Side-chain swaps in a minibinder against a Streptomyces acetyltransferase

A tryptophan, presenting its broad indole ring from a helix, is the landmark of this site on the ribosomal-protein-alanine acetyltransferase of Streptomyces oceani. Around it lie small helical residues, two more tryptophans and an arginine-rich loop. The binder is an 87-residue miniprotein. Nothing here is measured: every structure and every effect on binding is a prediction.

The target, possibly one domain of the full protein: MRWWHIEPVVRLEGAVFPDDAWSAGMFWSELAHARGPRATRRYLVAHTTEGELAGYGGLVATDRTGDIQTLGVLPAHRRTGLGARLLDALLCAATRDFDCHEVLLEVRVDNAAARRLYERFGFVPIGVRRGYYQPGNIDALVMRNERPDTRPQRHQTDQRTTTD

The starting binder: SPERISLRVTKIEREKIDRIVEVLREAGYNVNDLSEGDNYVVEAIKEDEEGNVSQGVLVYLEDDDVVVEGLVSSEIAEEIVEILEEN

The two are predicted to dock like this:
């Protein structure tokens, strides 16, 4: 992700994360932390072969612990394996570029598709954050992958990722 | 009108970098110094009347190079180039 992706990504935040859209300033700050020899972030975008923005994701990595900050796939591009490809690339960066030994994330307890994806990648539930998502007072499931270097085969058959 | 800036300059005096940041601050950009240890990174963003980010720039060191990249006003772009080109 480069600075010129921020405006397109922000325009799509309402469609991907209707209740928790990030601001342009938040993305600028993440990109600033992704610069230099001591960078702590990795942000990725995915485009179709026609150049259409289809998804994006971001990782924070500090003290050999990674956190998947965001992982979004546009509704029109869901069920294509794109979410799995983005997650794989973020976990690859976590292990190879940041020497992470574990990766964590939060996910809505009602987002069964995302939970199944994360479980397939070796994430296991470790806790619940009550009322983490607002509005609606939705709990977050905290998940951890203790073997982020061990991933499923690169070819995926069917994946669901979303803010749903 | 806003202008895309993408500059990489080797072995610039730190004083010039500080002046670039001060130019941005004086022009009303919201400047945040995100530097840690030997990692120098500054972001500067500017909002329009509606509160949307209309301009933004990163100023950072990569090895011995200063990198300046983003979208700024033409006047600010010219000031940055003038500072970098001083003898």
């Amino acid at each position: 992700m480069r600075w010129w992706h921020i405006e397109p990504v922000v325009r799509l935040e309402g469609a991907v994360f209707p209740d928790d859209a990030w601001s342009a300033g938040m993305f600028w700050s993440e990109l600033a932390h992704a610069r230099g020899p001591r960078a702590t972030r990795r942000y990725l975008v995915a485009h179709t072969t026609e150049g259409e923005l289809a998804g994006y994701g971001g990782l924070v990595a500090t003290d050999r612990t990674g956190d998947i900050q965001t992982l979004g796939v546009l509704p029109a591009h869901r069920r294509t394996g794109l979410g799995a490809r983005l997650l794989d690339a973020l976990l690859c960066a976590a292990t190879r570029d940041f020497d992470c030994h574990e990766v964590l994330l939060e996910v809505r307890v009602d987002n069964a598709a995302a939970r199944r994806l994360y479980e397939r990648f070796g994430f296991v539930p470790i806790g619940v954050r009550r009322g983490y998502y607002q509005p609606g007072n939705i709990d977050a499931l905290v998940m951890r992958n203790e073997r982020p270097d061990t991933r499923p085969q690169r070819h995926q058959t069917d994946q669901r990722t979303t803010t749903d | 009108s806003p202008e895309r800036i993408s500059l990489r300059v080797t072995k610039i005096e730190r004083e010039k970098i500080d002046r670039i940041v001060e130019v941005l601050r004086e022009a009303g950009y919201n400047v945040n110094d995100l530097s840690e240890g030997d990692n120098y990174v500054v972001e500067a963003i500017k909002e329009d009347e509606e509160g949307n980010v209309s301009q933004g720039v990163l100023v950072y060191l990569e090895d011995d190079d200063v990198v300046v990249e983003g979208l700024v006003s033409s006047e600010i772009a010219e000031e940055i180039v003038e500072i970098l080109e001083e003898n």

The binder meets the target with a beta sheet and its loops. Its Ile45 and Leu58 rest on the target's Trp28, while its Arg4, Glu69 and Leu71 gather at the target's Trp3. Its Asp38, Asn39 and Tyr60 face the target loop running from Arg35 to Arg38. Each step makes one or two swaps in the baseline, the best design so far, and is compared with it. Swapped residues always belong to the binder.

Binding is first evaluated for Ile45Thr/Glu69Val, which is predicted to hurt it badly. In the baseline, Ile45 on strand 3 lies against the target's Trp28, and Glu69 on strand 5 forms salt bridges with the target's Arg2 and Arg35 while touching Trp3. The variant has no reliable bound structure. Threonine offers the indole less nonpolar surface and valine cannot pair with arginine, so either could be responsible. Neither is kept.

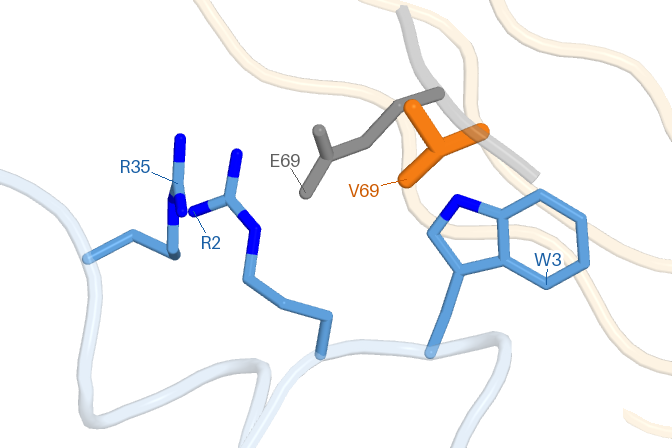
Glu69Val near the target's Arg2, Trp3 and Arg35, with the old side chain in gray, the new one in orange and target residues in blue. The close-ups each come from a single predicted structure, whose polar contacts are dashed; the description keeps to bonds found in a majority of the models.

Applied to this binder, Val57Leu is predicted to be beneficial for binding. Position 57, on strand 4, only grazes the target's Trp28 with either side chain. Elsewhere, the binder's Asn39 loses its hydrogen bond to the backbone of the target's Arg35 and its contact with Gly36. These contacts do not explain the gain, though leucine may fit better within the binder itself. Leu57 enters the baseline.

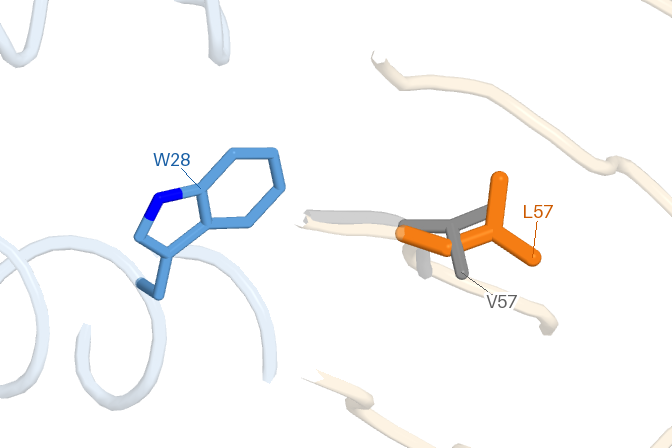
Val57Leu beside the target's Trp28.

For Leu58Ala/Glu69Arg, the predicted outcome is a large loss of affinity. Leu58 on strand 4 covers the target's Trp28, Leu31 and Ala32, a nonpolar patch that alanine would leave largely bare. Arginine at 69 would put a positive charge where glutamate pairs with the target's Arg2 and Arg35. Both are plausible reasons why the complex can no longer be modelled with confidence, and the pair is dropped.

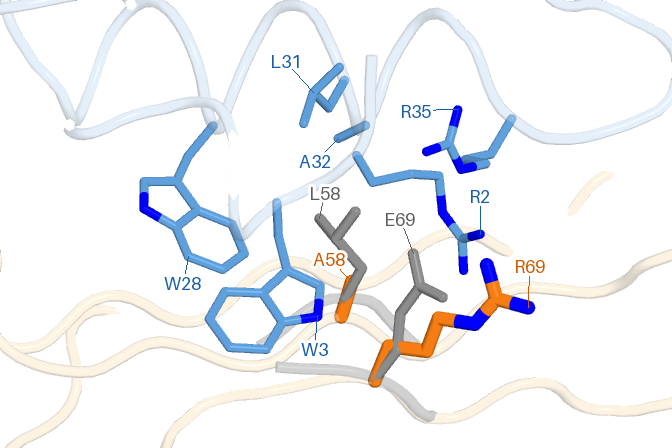
Leu58Ala/Glu69Arg, laid onto the earlier design's pose, with the target's Arg2, Trp3, Trp28, Leu31, Ala32 and Arg35.

Next comes Leu57Met, which hurts modelled binding. Methionine, like leucine, merely brushes the target's Trp28, and the binder's Asn39 even gains a hydrogen bond to the backbone of the target's Arg38. Nothing in these contacts accounts for the decline; perhaps the flexible, unbranched chain supports the sheet less well. Leu57 stays.

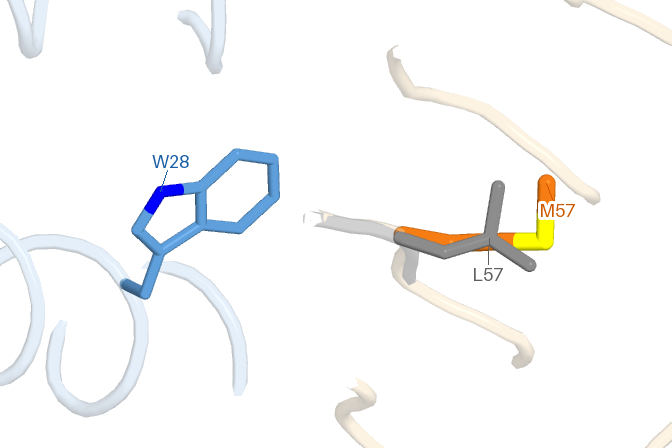
Leu57Met beside the target's Trp28.

In this binder, Tyr60Val is expected to be strongly detrimental to binding. Tyr60 on strand 4 lies against the target's Arg35, and an aromatic ring is a good partner for arginine's long chain and flat, charged tip. Valine is probably too short to stand in, and no dependable docking emerges. As a lone swap, it ties the loss to this position. The tyrosine is retained.

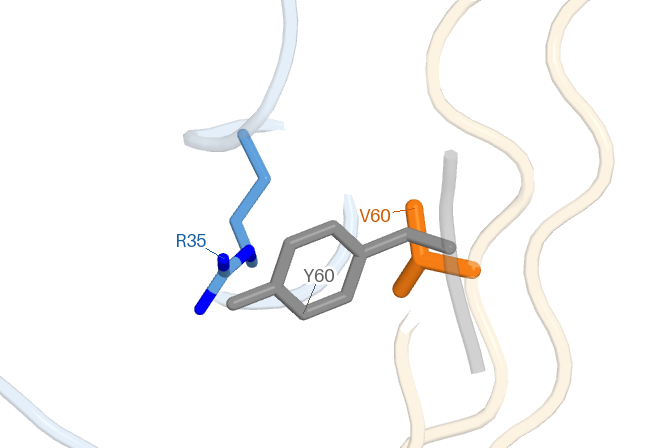
Tyr60Val next to the target's Arg35.

With Ile45Leu/Leu57Phe, the prediction is a steep fall in affinity. Beforehand, Ile45 presses on the target's Trp28 and Leu57 is at its fringe; afterwards, the binder's placement is uncertain. Both swaps remain hydrophobic, which suggests that shape matters too. Leucine lacks the beta branch that suits isoleucine to a strand, and phenylalanine may be too bulky, but their effects cannot be separated. The baseline stands.

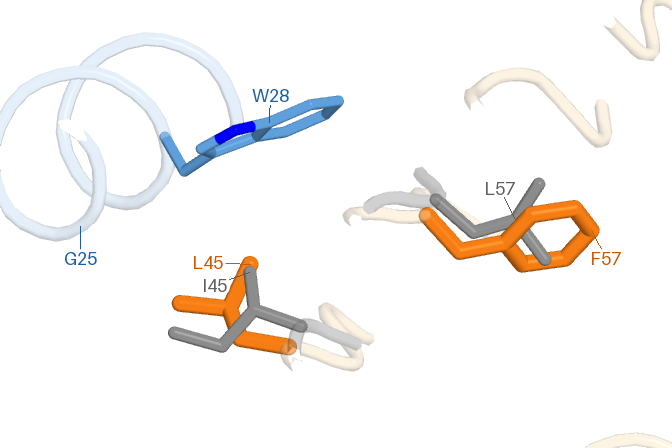
Ile45Leu/Leu57Phe with the target's Gly25 and Trp28.

Binding is then assessed for Gly56Ile, which is predicted to weaken it greatly. Gly56 on strand 4 makes only glancing contact with the target's Trp28, and with isoleucine there the binder finds no convincing position. A likely reading is that the absence of a side chain leaves room for the indole to approach the sheet. Glycine remains.

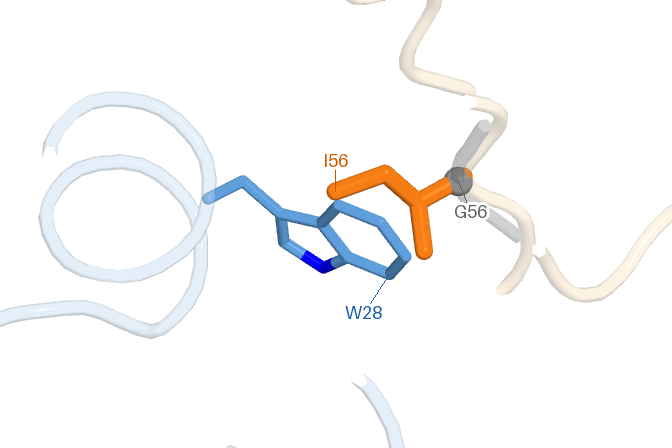
Gly56Ile, laid onto the earlier design's pose, beside the target's Trp28.

Applied to the baseline, Leu34Met is predicted to be neutral for binding. From its loop, Leu34 touches the target's Ala32 and His33, whereas methionine keeps only His33. This spot seems to accept either of these similarly sized nonpolar side chains. With nothing gained, the swap is not carried forward.

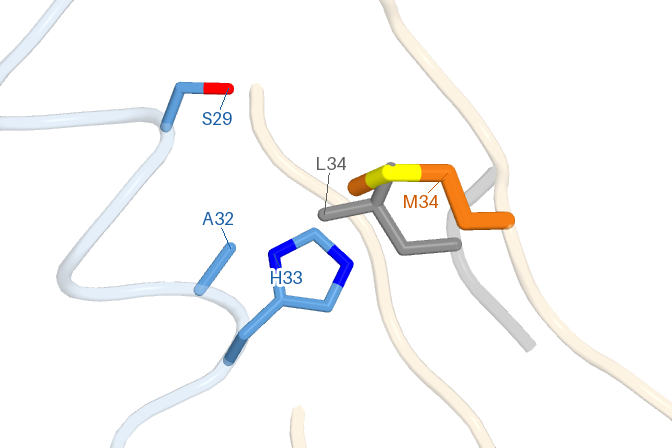
Leu34Met with the target's Ser29, Ala32 and His33.

For Asn39Tyr/Gly70Val, the computed outcome is a large loss of affinity. Asn39 sits in a loop against the target's Arg38, and Gly70 on strand 5 lightly touches the target's Trp3 and Trp28. The variant yields no trustworthy complex. Valine could crowd the tryptophans, or tyrosine could be too large to fit beside the target's loop. Both swaps are discarded.

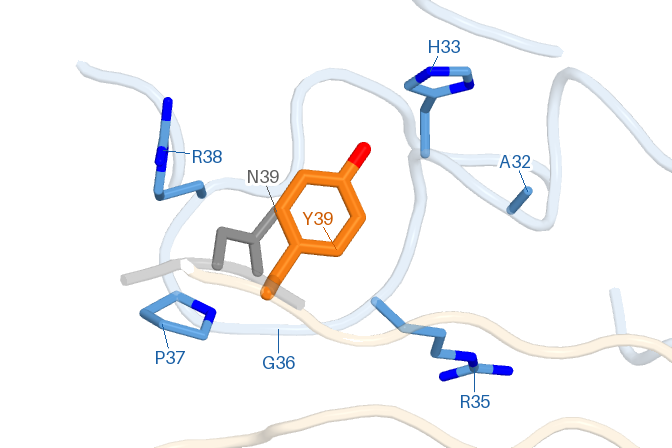
Asn39Tyr with the target's Ala32, His33, Arg35, Gly36, Pro37 and Arg38.

The following step tests Glu36Val, which helps predicted binding. Glu36, in a loop, hardly reaches the target's Arg38, while valine settles against it. Removing an acid near an arginine may look costly, but this glutamate makes no salt bridge with it. Arginine also has a nonpolar stem, and contact with that may be what valine contributes. Val36 joins the baseline.

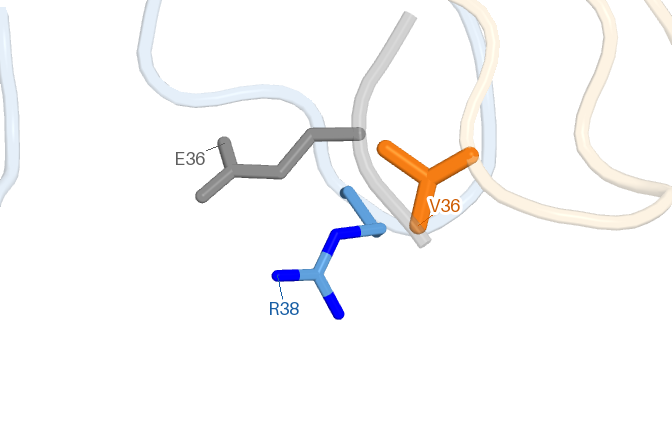
Glu36Val next to the target's Arg38.

Introduced here, Leu61Phe is predicted to be highly detrimental to binding. Leu61 on strand 4 skims the target's Gly36, and phenylalanine skims Pro37 as well. Elsewhere, the binder's Asp38 gains a salt bridge with the target's Arg38, Asn39 gains contact with the same arginine, and Glu43 gains a hydrogen bond to the backbone of the target's Ser29. The added contacts leave the loss unexplained, although the larger ring might strain the binder's own packing. Leu61 is kept.

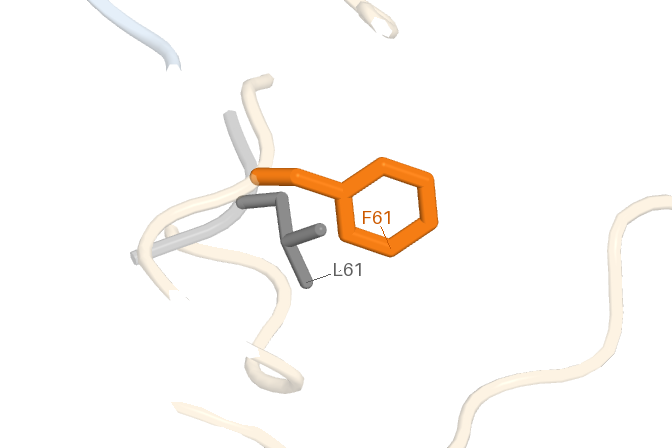
Leu61Phe, with no target residue close enough to be drawn.

With Glu43Ala/Leu57Arg, the expected outcome is a sharp drop in affinity. Glu43 on strand 3 stretches across the target's Trp28, Ser29 and Ala32, and Leu57 is still marginal to Trp28. No credible bound arrangement survives the change. Alanine would give up much of the glutamate's reach, and arginine brings charge to a position so far held by nonpolar residues. Either might do the damage, and neither is adopted.

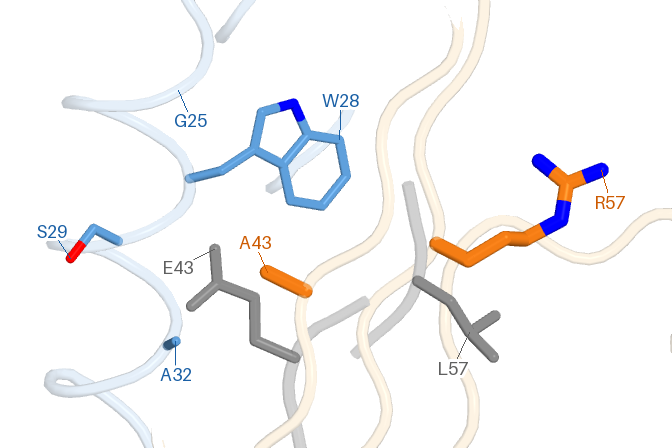
Glu43Ala/Leu57Arg with the target's Gly25, Trp28, Ser29 and Ala32.

Binding is evaluated for Arg4Tyr, which is predicted to harm it severely. Arg4 on strand 1 lies along the target's Trp3, whereas the tyrosine variant cannot be placed reliably. A flexible, positively charged side chain can drape over an indole, and a rigid ring may be unable to follow that path. Arg4 stays.

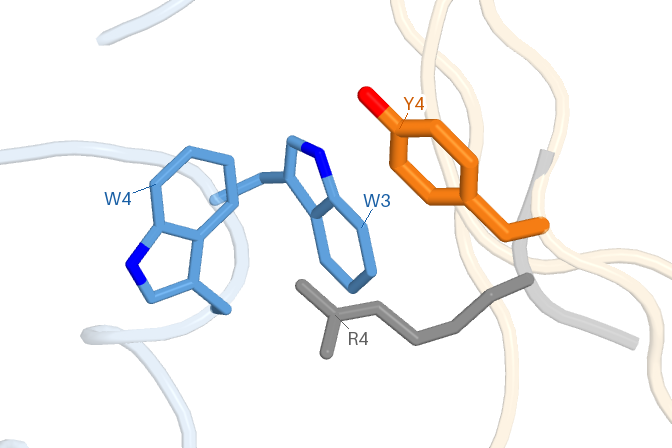
Arg4Tyr with the target's Trp3 and Trp4.

Applied to this binder, Ile45Arg/Leu58Ile is expected to be very unfavorable for binding. Both original residues rest on the target's Trp28, with Leu58 also reaching Leu31 and Ala32, and the variant's docking is left in doubt. Arginine adds charge and length at a nonpolar patch, while isoleucine moves the branch point closer to the backbone. The blame cannot be divided, and the baseline is unchanged.

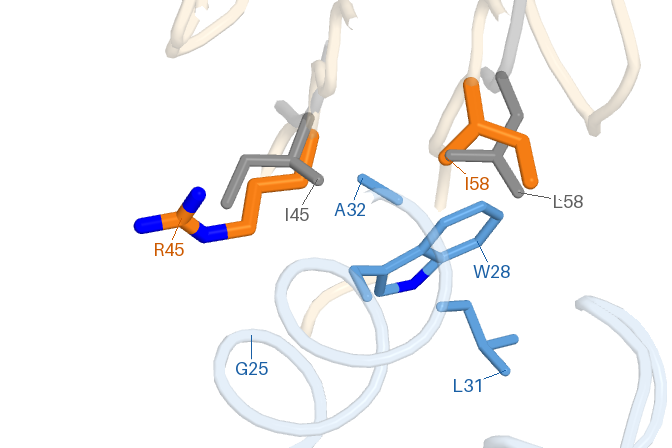
Ile45Arg/Leu58Ile with the target's Gly25, Trp28, Leu31 and Ala32.

For Asn39Asp/Glu50Arg, the predicted outcome is a gain of affinity. In the current baseline Asn39 touches the target's Pro37, and aspartate touches both Pro37 and Arg38. It keeps asparagine's size and adds negative charge near the arginine, which may help even though no salt bridge appears. Position 50, in a loop, has no consistent target contact as glutamate or arginine. Asp39 is the easier to rationalize, but neither swap is tested alone, and both are carried forward.

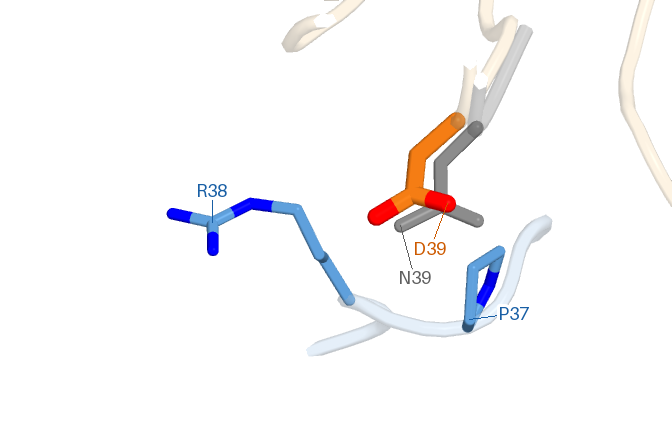
Asn39Asp with the target's Pro37 and Arg38.

Binding is also evaluated for Leu71Val, which is predicted to weaken it. Both side chains contact the target's Trp3 from strand 5, but the shorter valine presumably covers the ring less fully. Leu71 is retained.

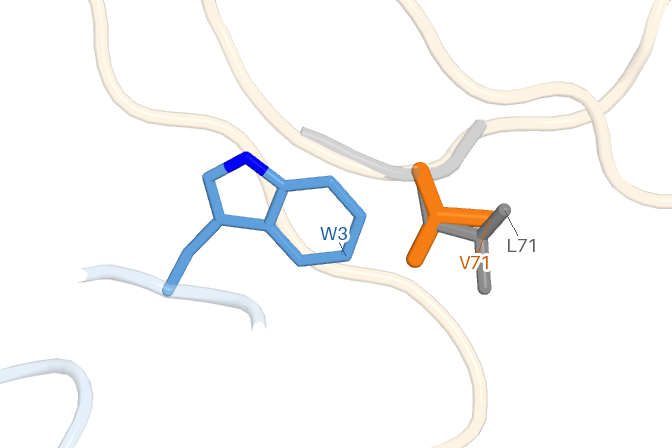
Leu71Val against the target's Trp3.

The best design overall carries Glu36Val/Asn39Asp/Glu50Arg/Val57Leu. It is predicted to bind far better than the starting binder, and its interface is modelled with confidence.

Its sequence: SPERISLRVTKIEREKIDRIVEVLREAGYNVNDLSVGDDYVVEAIKEDERGNVSQGLLVYLEDDDVVVEGLVSSEIAEEIVEILEEN

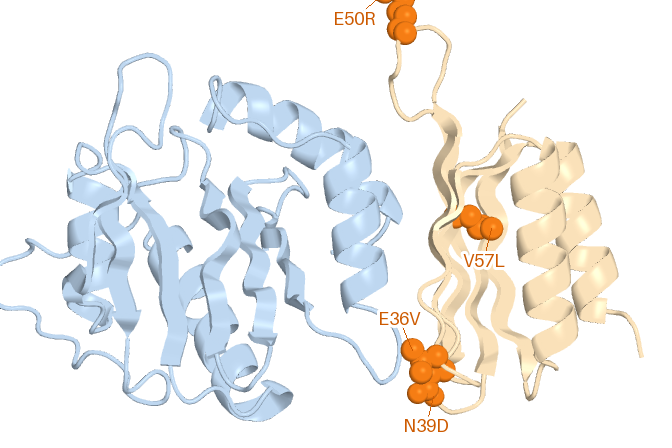
The whole final complex, with the target in pale blue, the binder in pale orange and side chains that differ from the start as orange spheres.

For this target, the predictions favor a sheet that fits closely around Trp28 and Trp3. At Trp28 and its helix, that means nonpolar Ile45 and Leu58, the long side chain of Glu43, and the space left by Gly56. At Trp3, it means Arg4, a full-length leucine at 71, and Glu69, which also pairs with the target's Arg2. The support for positions 43, 45, 58 and 69 comes from contacts and paired swaps, so it is less direct.

Along the target's arginine-rich loop, the predictions favor aromatic Tyr60 against Arg35, and nonpolar Val36 and compact Asp39 near Arg38, the aspartate being tested only together with Arg50. Leucine does best among the residues tried at 57, and position 34 takes leucine or methionine. They argue against shortening Tyr60 or Leu71, adding bulk at 56 or 61, replacing Arg4 with tyrosine and, more tentatively, removing the acid at 69 or enlarging Gly70. The modelled gains come from the margins of the interface, with its central contacts left in place.